Researcher: The target is BrxF, a P-loop-containing protein of the BREX-3 system from Bacillota; the sequence may be one domain of it.
Target sequence: MNQLKDAIEKAKENENKLILIVGLPGSGKSKLIHEYSKDSGIPILDLDNIFKDTNNNIAEVMDNFLVTYNKDVLLLDNKKILYTKDSNIDMLSFLKNLAEKLVVVATWNGKVDNNKLIHIRSKLPTDLTYSLDNEQLTIIQKN
Starting binder, the first template: SLSDEEILAKYSKTDTADFYMPYFQLYAAIGKKSGLTLEEVRRKAMEQLIANLHEFDEFDKENN
Every structure and binding effect discussed here is computed; none has been measured.

Researcher: Trial 1 pairs F19→L with L26→N, both on the binder's helix 2. Should I expect this to leave binding to the target intact, or change it?

Modeller: Change it, for the worse, and by a large predicted margin. In the template, binder F19 lies against target G41 and I42, while binder L26 sits among target L45, I50 and F65. The variant has no reliable predicted placement, so its new contacts can't be read. A likely reason is that N26 puts a polar group among oily target side chains, though the pair isn't separated.

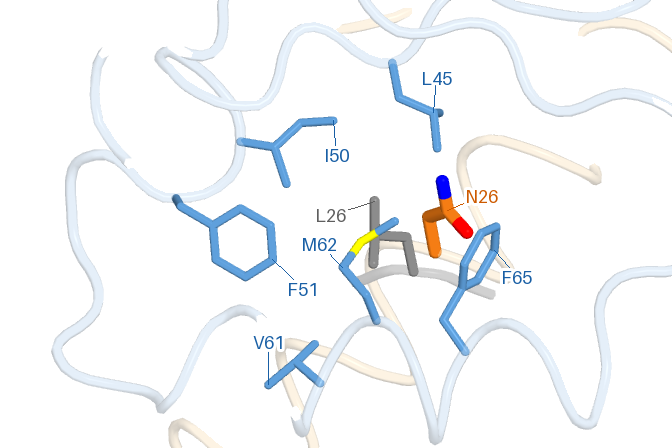
Binder L26→N, with the old side chain gray, the new one orange and target residues L45, I50, F51, V61, M62 and F65 blue; the variant is laid onto the earlier pose. These views use one predicted model apiece and draw its polar contacts as dashes; the discussion ignores those that don't recur across predictions.

Researcher: Trial 2 returns to the starting template with L26→E plus S34→N, again on helix 2. For binding to the target, is this variant an upgrade or a downgrade?

Modeller: A downgrade, and a large one by prediction. Binder L26 again gives up its place against target L45, I50 and F65, and binder S34 had only a marginal contact with target N56. The model can't settle how the variant docks. Glutamate's charge probably suits that oily patch poorly, but S34→N came along with it.

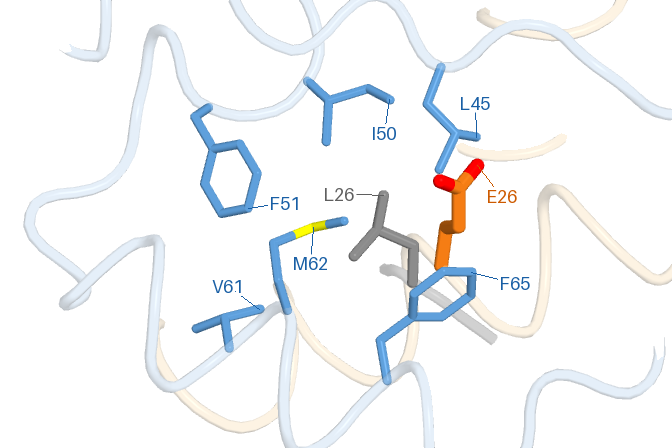
Binder L26→E near target L45, I50, F51, V61, M62 and F65, laid onto the earlier pose.

Researcher: Trial 3 combines P22→L and Y27→F on helix 2 with F56→H on helix 3. Would it strengthen how the binder grips the target?

Modeller: No, it is predicted to weaken the grip. L22 keeps P22's contacts with target P43 and Y69 and adds K71, and F27 stays on target I50 as Y27 did. H56, however, keeps only target K38, where F56 also covered H34 and S37. That smaller, more polar ring may explain the loss, but the mutations weren't tested apart.

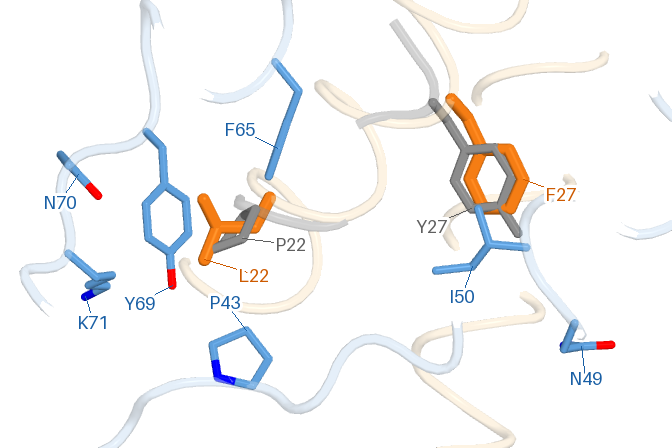
Binder P22→L and Y27→F near target P43, N49, I50, F65, Y69, N70 and K71.

Researcher: Trial 4 takes A29→H on helix 2 with D60→N and N63→H on helix 3. What does that do to affinity for the target?

Modeller: Reduces it, by prediction. H29 holds target F65, as A29 did, and also reaches N64. Meanwhile N60 loses D60's salt bridge with target K38, and H63 has only a faint contact with target K31, to which N63 hydrogen-bonded. Losing the negative charge opposite a lysine is a plausible cost, but no single mutation can be blamed.

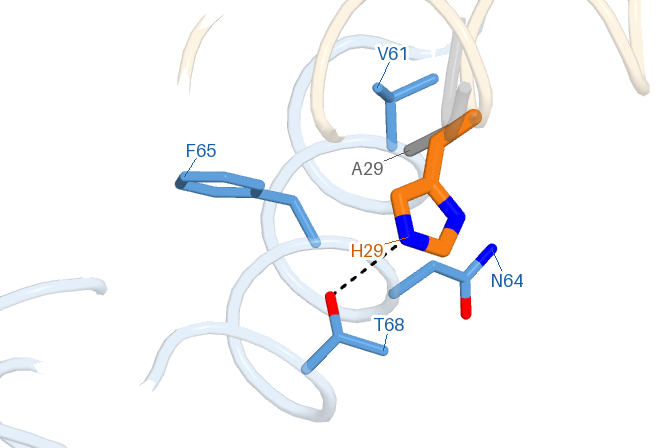
Binder A29→H near target V61, N64, F65 and T68.

Researcher: Trial 5 makes three helix 2 mutations: F19→Y, P22→K and L26→A. Does this variant bind the target less well than the template?

Modeller: Yes, much less well, the predictions say. The template has F19 on target G41 and I42, P22 on target P43 and Y69, and L26 on target L45, I50 and F65. No trustworthy pose emerges for the variant. A26 is probably too small to fill L26's place, though the other two mutations may contribute.

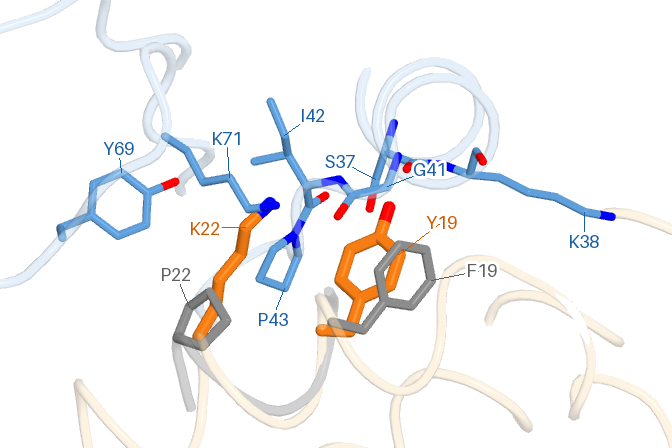
Binder F19→Y and P22→K near target S37, K38, G41, I42, P43, Y69 and K71, laid onto the earlier pose.

Researcher: Trial 6 is Y23→D on helix 2 plus F59→I on helix 3. Should I expect binding to the target to stay intact, or change?

Modeller: Change, for the worse, with a large predicted drop. Binder Y23 rests on target P43 and L45 and hydrogen-bonds to the backbone of target I44; binder F59 covers target S30, K31 and H34. The variant's docking is unresolved. D23 swaps a large aromatic ring for a small charged group, a likely problem, but F59→I is not ruled out.

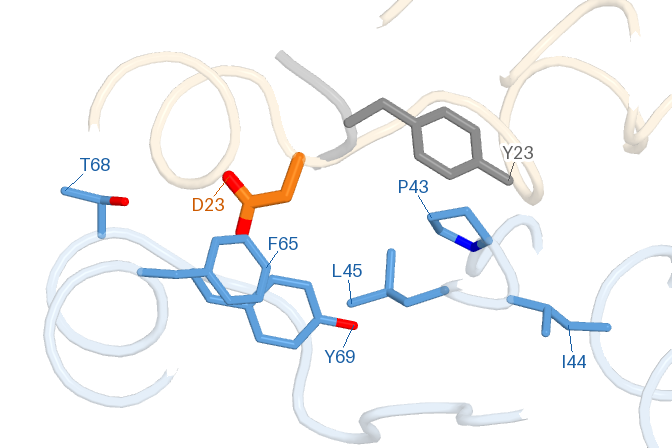
Binder Y23→D near target P43, I44, L45, F65, T68 and Y69, laid onto the earlier pose.

Researcher: Trial 7 joins F19→T and Q25→N, both on helix 2. For binding to the target, upgrade or downgrade?

Modeller: A downgrade, by prediction. T19 touches target P43 but leaves G41 and I42, which F19 covered. N25 stays on target F65 and hydrogen-bonds to target T68, much as Q25 did with that residue's backbone. Binder F56 also loses target H34 and S37. Threonine's smaller, more polar side chain may cover the loop less well; the pair remains unseparated.

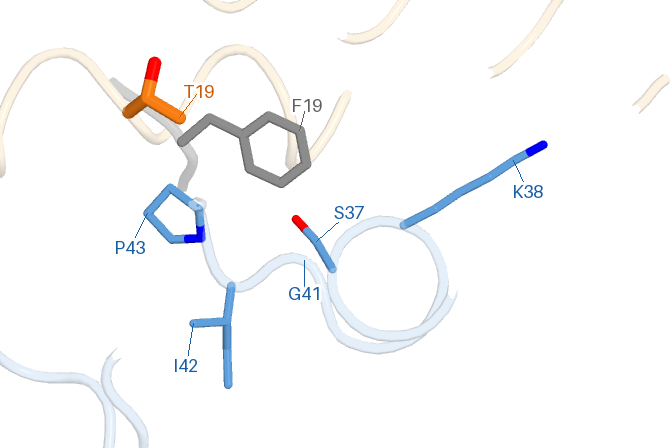
Binder F19→T near target S37, K38, G41, I42 and P43.

Researcher: Trial 8 is F19→M plus L26→M on helix 2, with E55→S on helix 3. Would it strengthen how the binder grips the target?

Modeller: No, binding is predicted to stay roughly where it was. M19 keeps target G41 and trades I42 for P43. M26 keeps target I50 and F65 and trades L45 for M62. S55 holds target H34 by contact and hydrogen bond, as E55 did. Methionine is also large and oily, which probably explains why both swaps are tolerated.

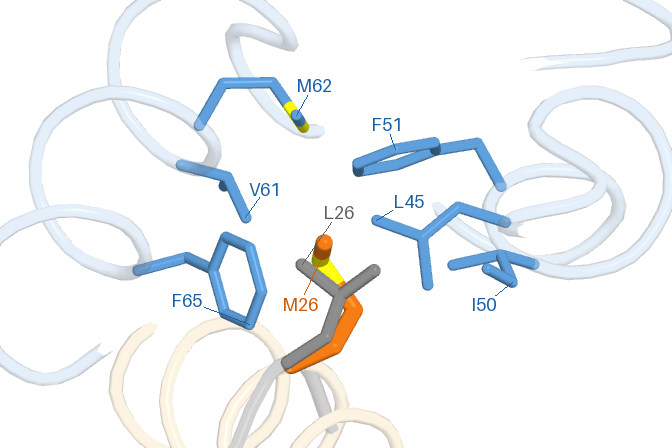
Binder L26→M near target L45, I50, F51, V61, M62 and F65.

Researcher: Trial 9 pairs I30→T on helix 2 with F59→Q on helix 3. What does it do to affinity for the target?

Modeller: Reduces it, by prediction. T30 stays on target F51, and its backbone gains a hydrogen bond to target N56. Q59 keeps target K31 and H34 but drops S30, which F59 also covered. Both mutations replace oily side chains with polar ones, a plausible shared cause, and the new hydrogen bonds evidently don't make up for it.

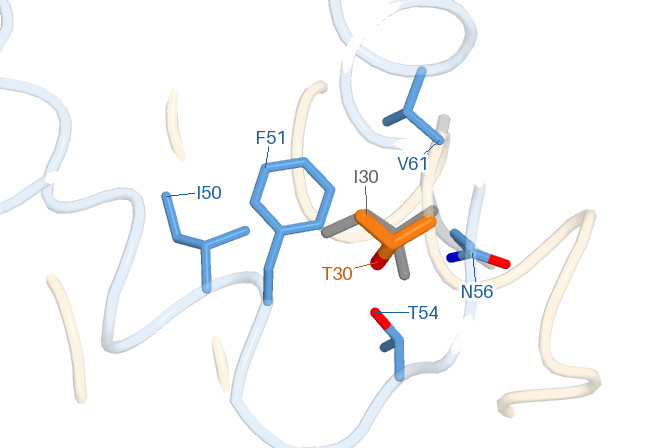
Binder I30→T near target I50, F51, T54, N56 and V61.

Researcher: Trial 10 is D18→R on helix 2 plus E55→H on helix 3. Does it bind the target less well than the template?

Modeller: No, just as well, by prediction. D18 has a salt bridge with target K71; R18 instead sits near that lysine with the same charge, while hydrogen-bonding to the backbone of target S40. H55 still rests on target H34. The new hydrogen bond may offset the lost charge pairing.

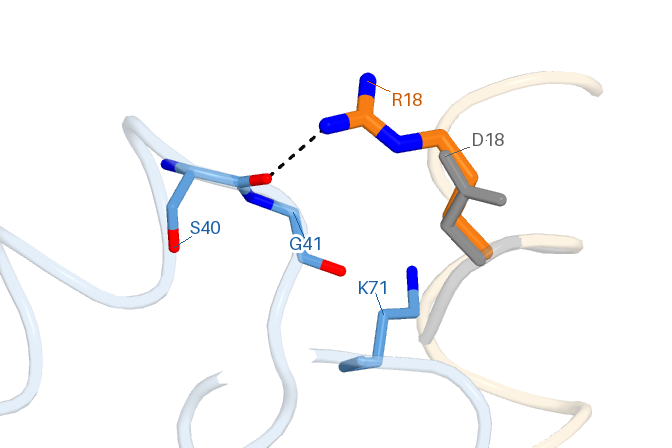
Binder D18→R near target S40, G41 and K71.

Researcher: Trial 11 combines A29→V on helix 2 with E55→K on helix 3. Should I expect binding to the target to stay intact, or change?

Modeller: Change, for the better, by prediction. V29 keeps A29's contact with target F65 and adds V61 and N64. K55 stays on target H34 without E55's hydrogen bond, and binder S34 now hydrogen-bonds to target N56. Valine's larger oily side chain is a likely contributor, though the two mutations arrive together. Both carry forward into the new template.

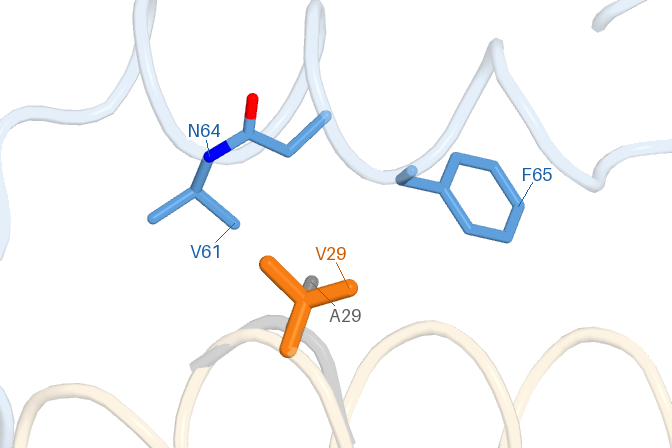
Binder A29→V near target V61, N64 and F65.

Researcher: On that new template, trial 12 tries S1→H in the opening loop and S34→K on helix 2. Upgrade or downgrade for binding to the target?

Modeller: A downgrade, by prediction. Residue 1 has no steady target contact before or after, so suspicion falls on S34→K. K34 exchanges S34's hydrogen bond with target N56 for one to the backbone of target D53. Lysine's greater size and charge may fit less well there, but the contacts alone don't settle it.

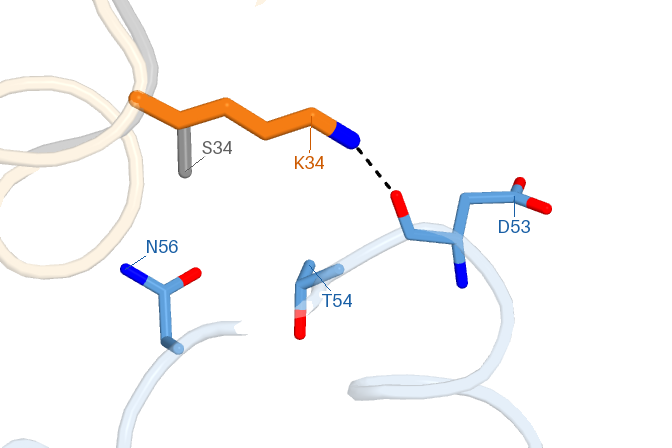
Binder S34→K near target D53, T54 and N56.

Researcher: Trial 13 takes P22→A on helix 2 and D60→G on helix 3, with V29 and K55 still in place. Would it strengthen how the binder grips the target?

Modeller: No, predicted binding stays about level. A22 keeps target P43 but loses Y69, and G60 gives up D60's salt bridge with target K38. Binder N63 also drops its hydrogen bond to target K31. New contacts from binder D18 to target K71 and binder I30 to target V61 may compensate.

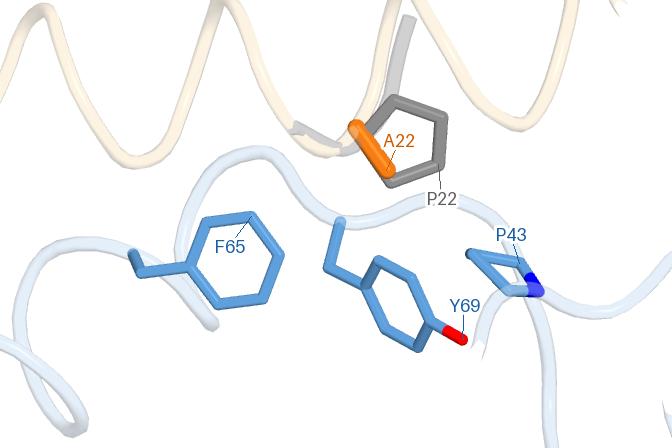
Binder P22→A near target P43, F65 and Y69.

Researcher: Trial 14 makes three helix 2 mutations: Y23→K, L26→M and Y27→H. What does that do to affinity for the target?

Modeller: Reduces it sharply, by prediction. Y23 covers target P43, I44 and L45 and hydrogen-bonds to the backbone of I44; L26 sits on target L45, I50 and F65, and Y27 on target I50. The variant's pose can't be trusted. L26→M was tolerated in trial 8, so the likelier culprits are K23, which loses the aromatic ring, and H27.

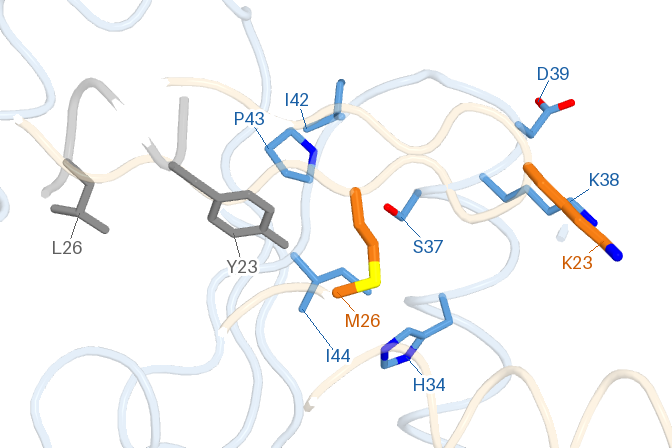
Binder Y23→K and L26→M near target H34, S37, K38, D39, I42, P43 and I44, laid onto the earlier pose.

Researcher: Trial 15 is K10→R on helix 1 plus D18→A and F19→L on helix 2. Does it bind the target less well than the template?

Modeller: No, it is predicted to bind better. Residue 10 has no steady target contact either way. A18 loses D18's salt bridge with target K71. L19 keeps target G41, I42 and P43 but leaves S37, and binder N52 gains a hydrogen bond to the backbone of target I44. That bond may help, but the contacts don't clearly explain the gain. All three mutations join V29 and K55 in the template.

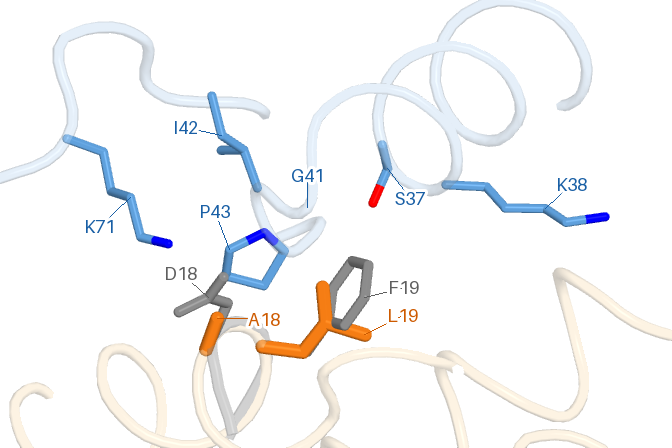
Binder F19→L and D18→A near target S37, K38, G41, I42, P43 and K71.

Researcher: Trial 16 applies A9→K on helix 1, K33→I on helix 2 and R42→Q on helix 3 to that template. Should I expect binding to the target to stay intact, or change?

Modeller: Stay intact, by prediction. Residues 9 and 42 have no steady target contact before or after. K33 lies on target E60 and V61 and forms a salt bridge with E60; I33 only grazes N56 and V61. The lost charge pairing seems to matter little here, for reasons the contacts don't show. The template stays unchanged.

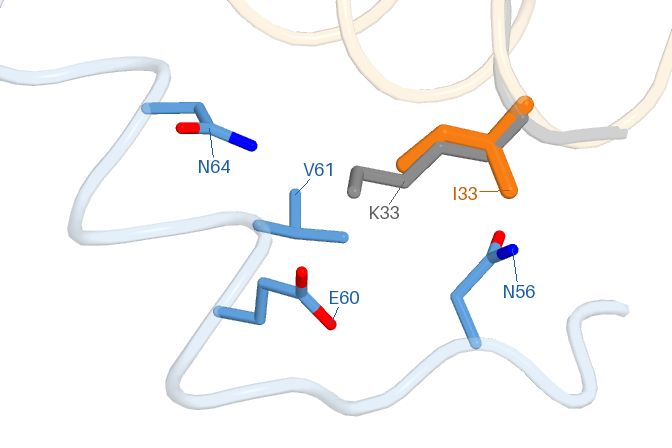
Binder K33→I near target N56, E60, V61 and N64.

Researcher: Which design stands as the overall best?

Modeller: The trial 15 variant, carrying K10→R, D18→A, F19→L, A29→V and E55→K. It is predicted to bind far better than the starting design.
Final binder: SLSDEEILARYSKTDTAALYMPYFQLYAVIGKKSGLTLEEVRRKAMEQLIANLHKFDEFDKENN

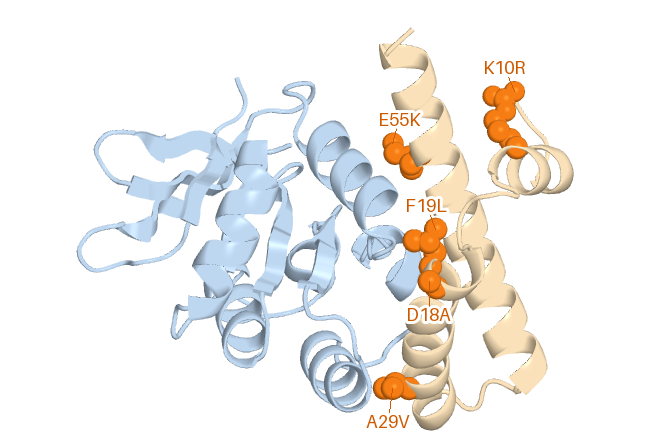
The whole final complex, with the target pale blue, the binder pale orange and the side chains that differ from the start as orange spheres.

Researcher: So what does this target want from a binder?

Modeller: The predictions favor an oily helix 2 face. Position 26 needs a large oily side chain: leucine serves, methionine can, and every variant with a polar, charged or very small replacement fares far worse, always alongside other mutations. Position 19 accepts phenylalanine, leucine or methionine against target G41, I42 and P43. Keep Y23, since both variants that put a charge there collapse, though neither isolates it. Valine at 29 looks favorable beside target V61 and F65.

On helix 3, F56 and F59 cover the target around H34, and replacing either one coincides with a loss, again in combination. Keeping S34 small also looks prudent.

Salt bridges appear less decisive. Variants that lose the one from D18, D60 or K33 can hold level, and one without D18's even improves, although D60→N sits in a weaker combination. Position 55 tolerates several side chains beside target H34. Above all, avoid placing polar or charged groups in the oily patch around target L45, I50 and F65.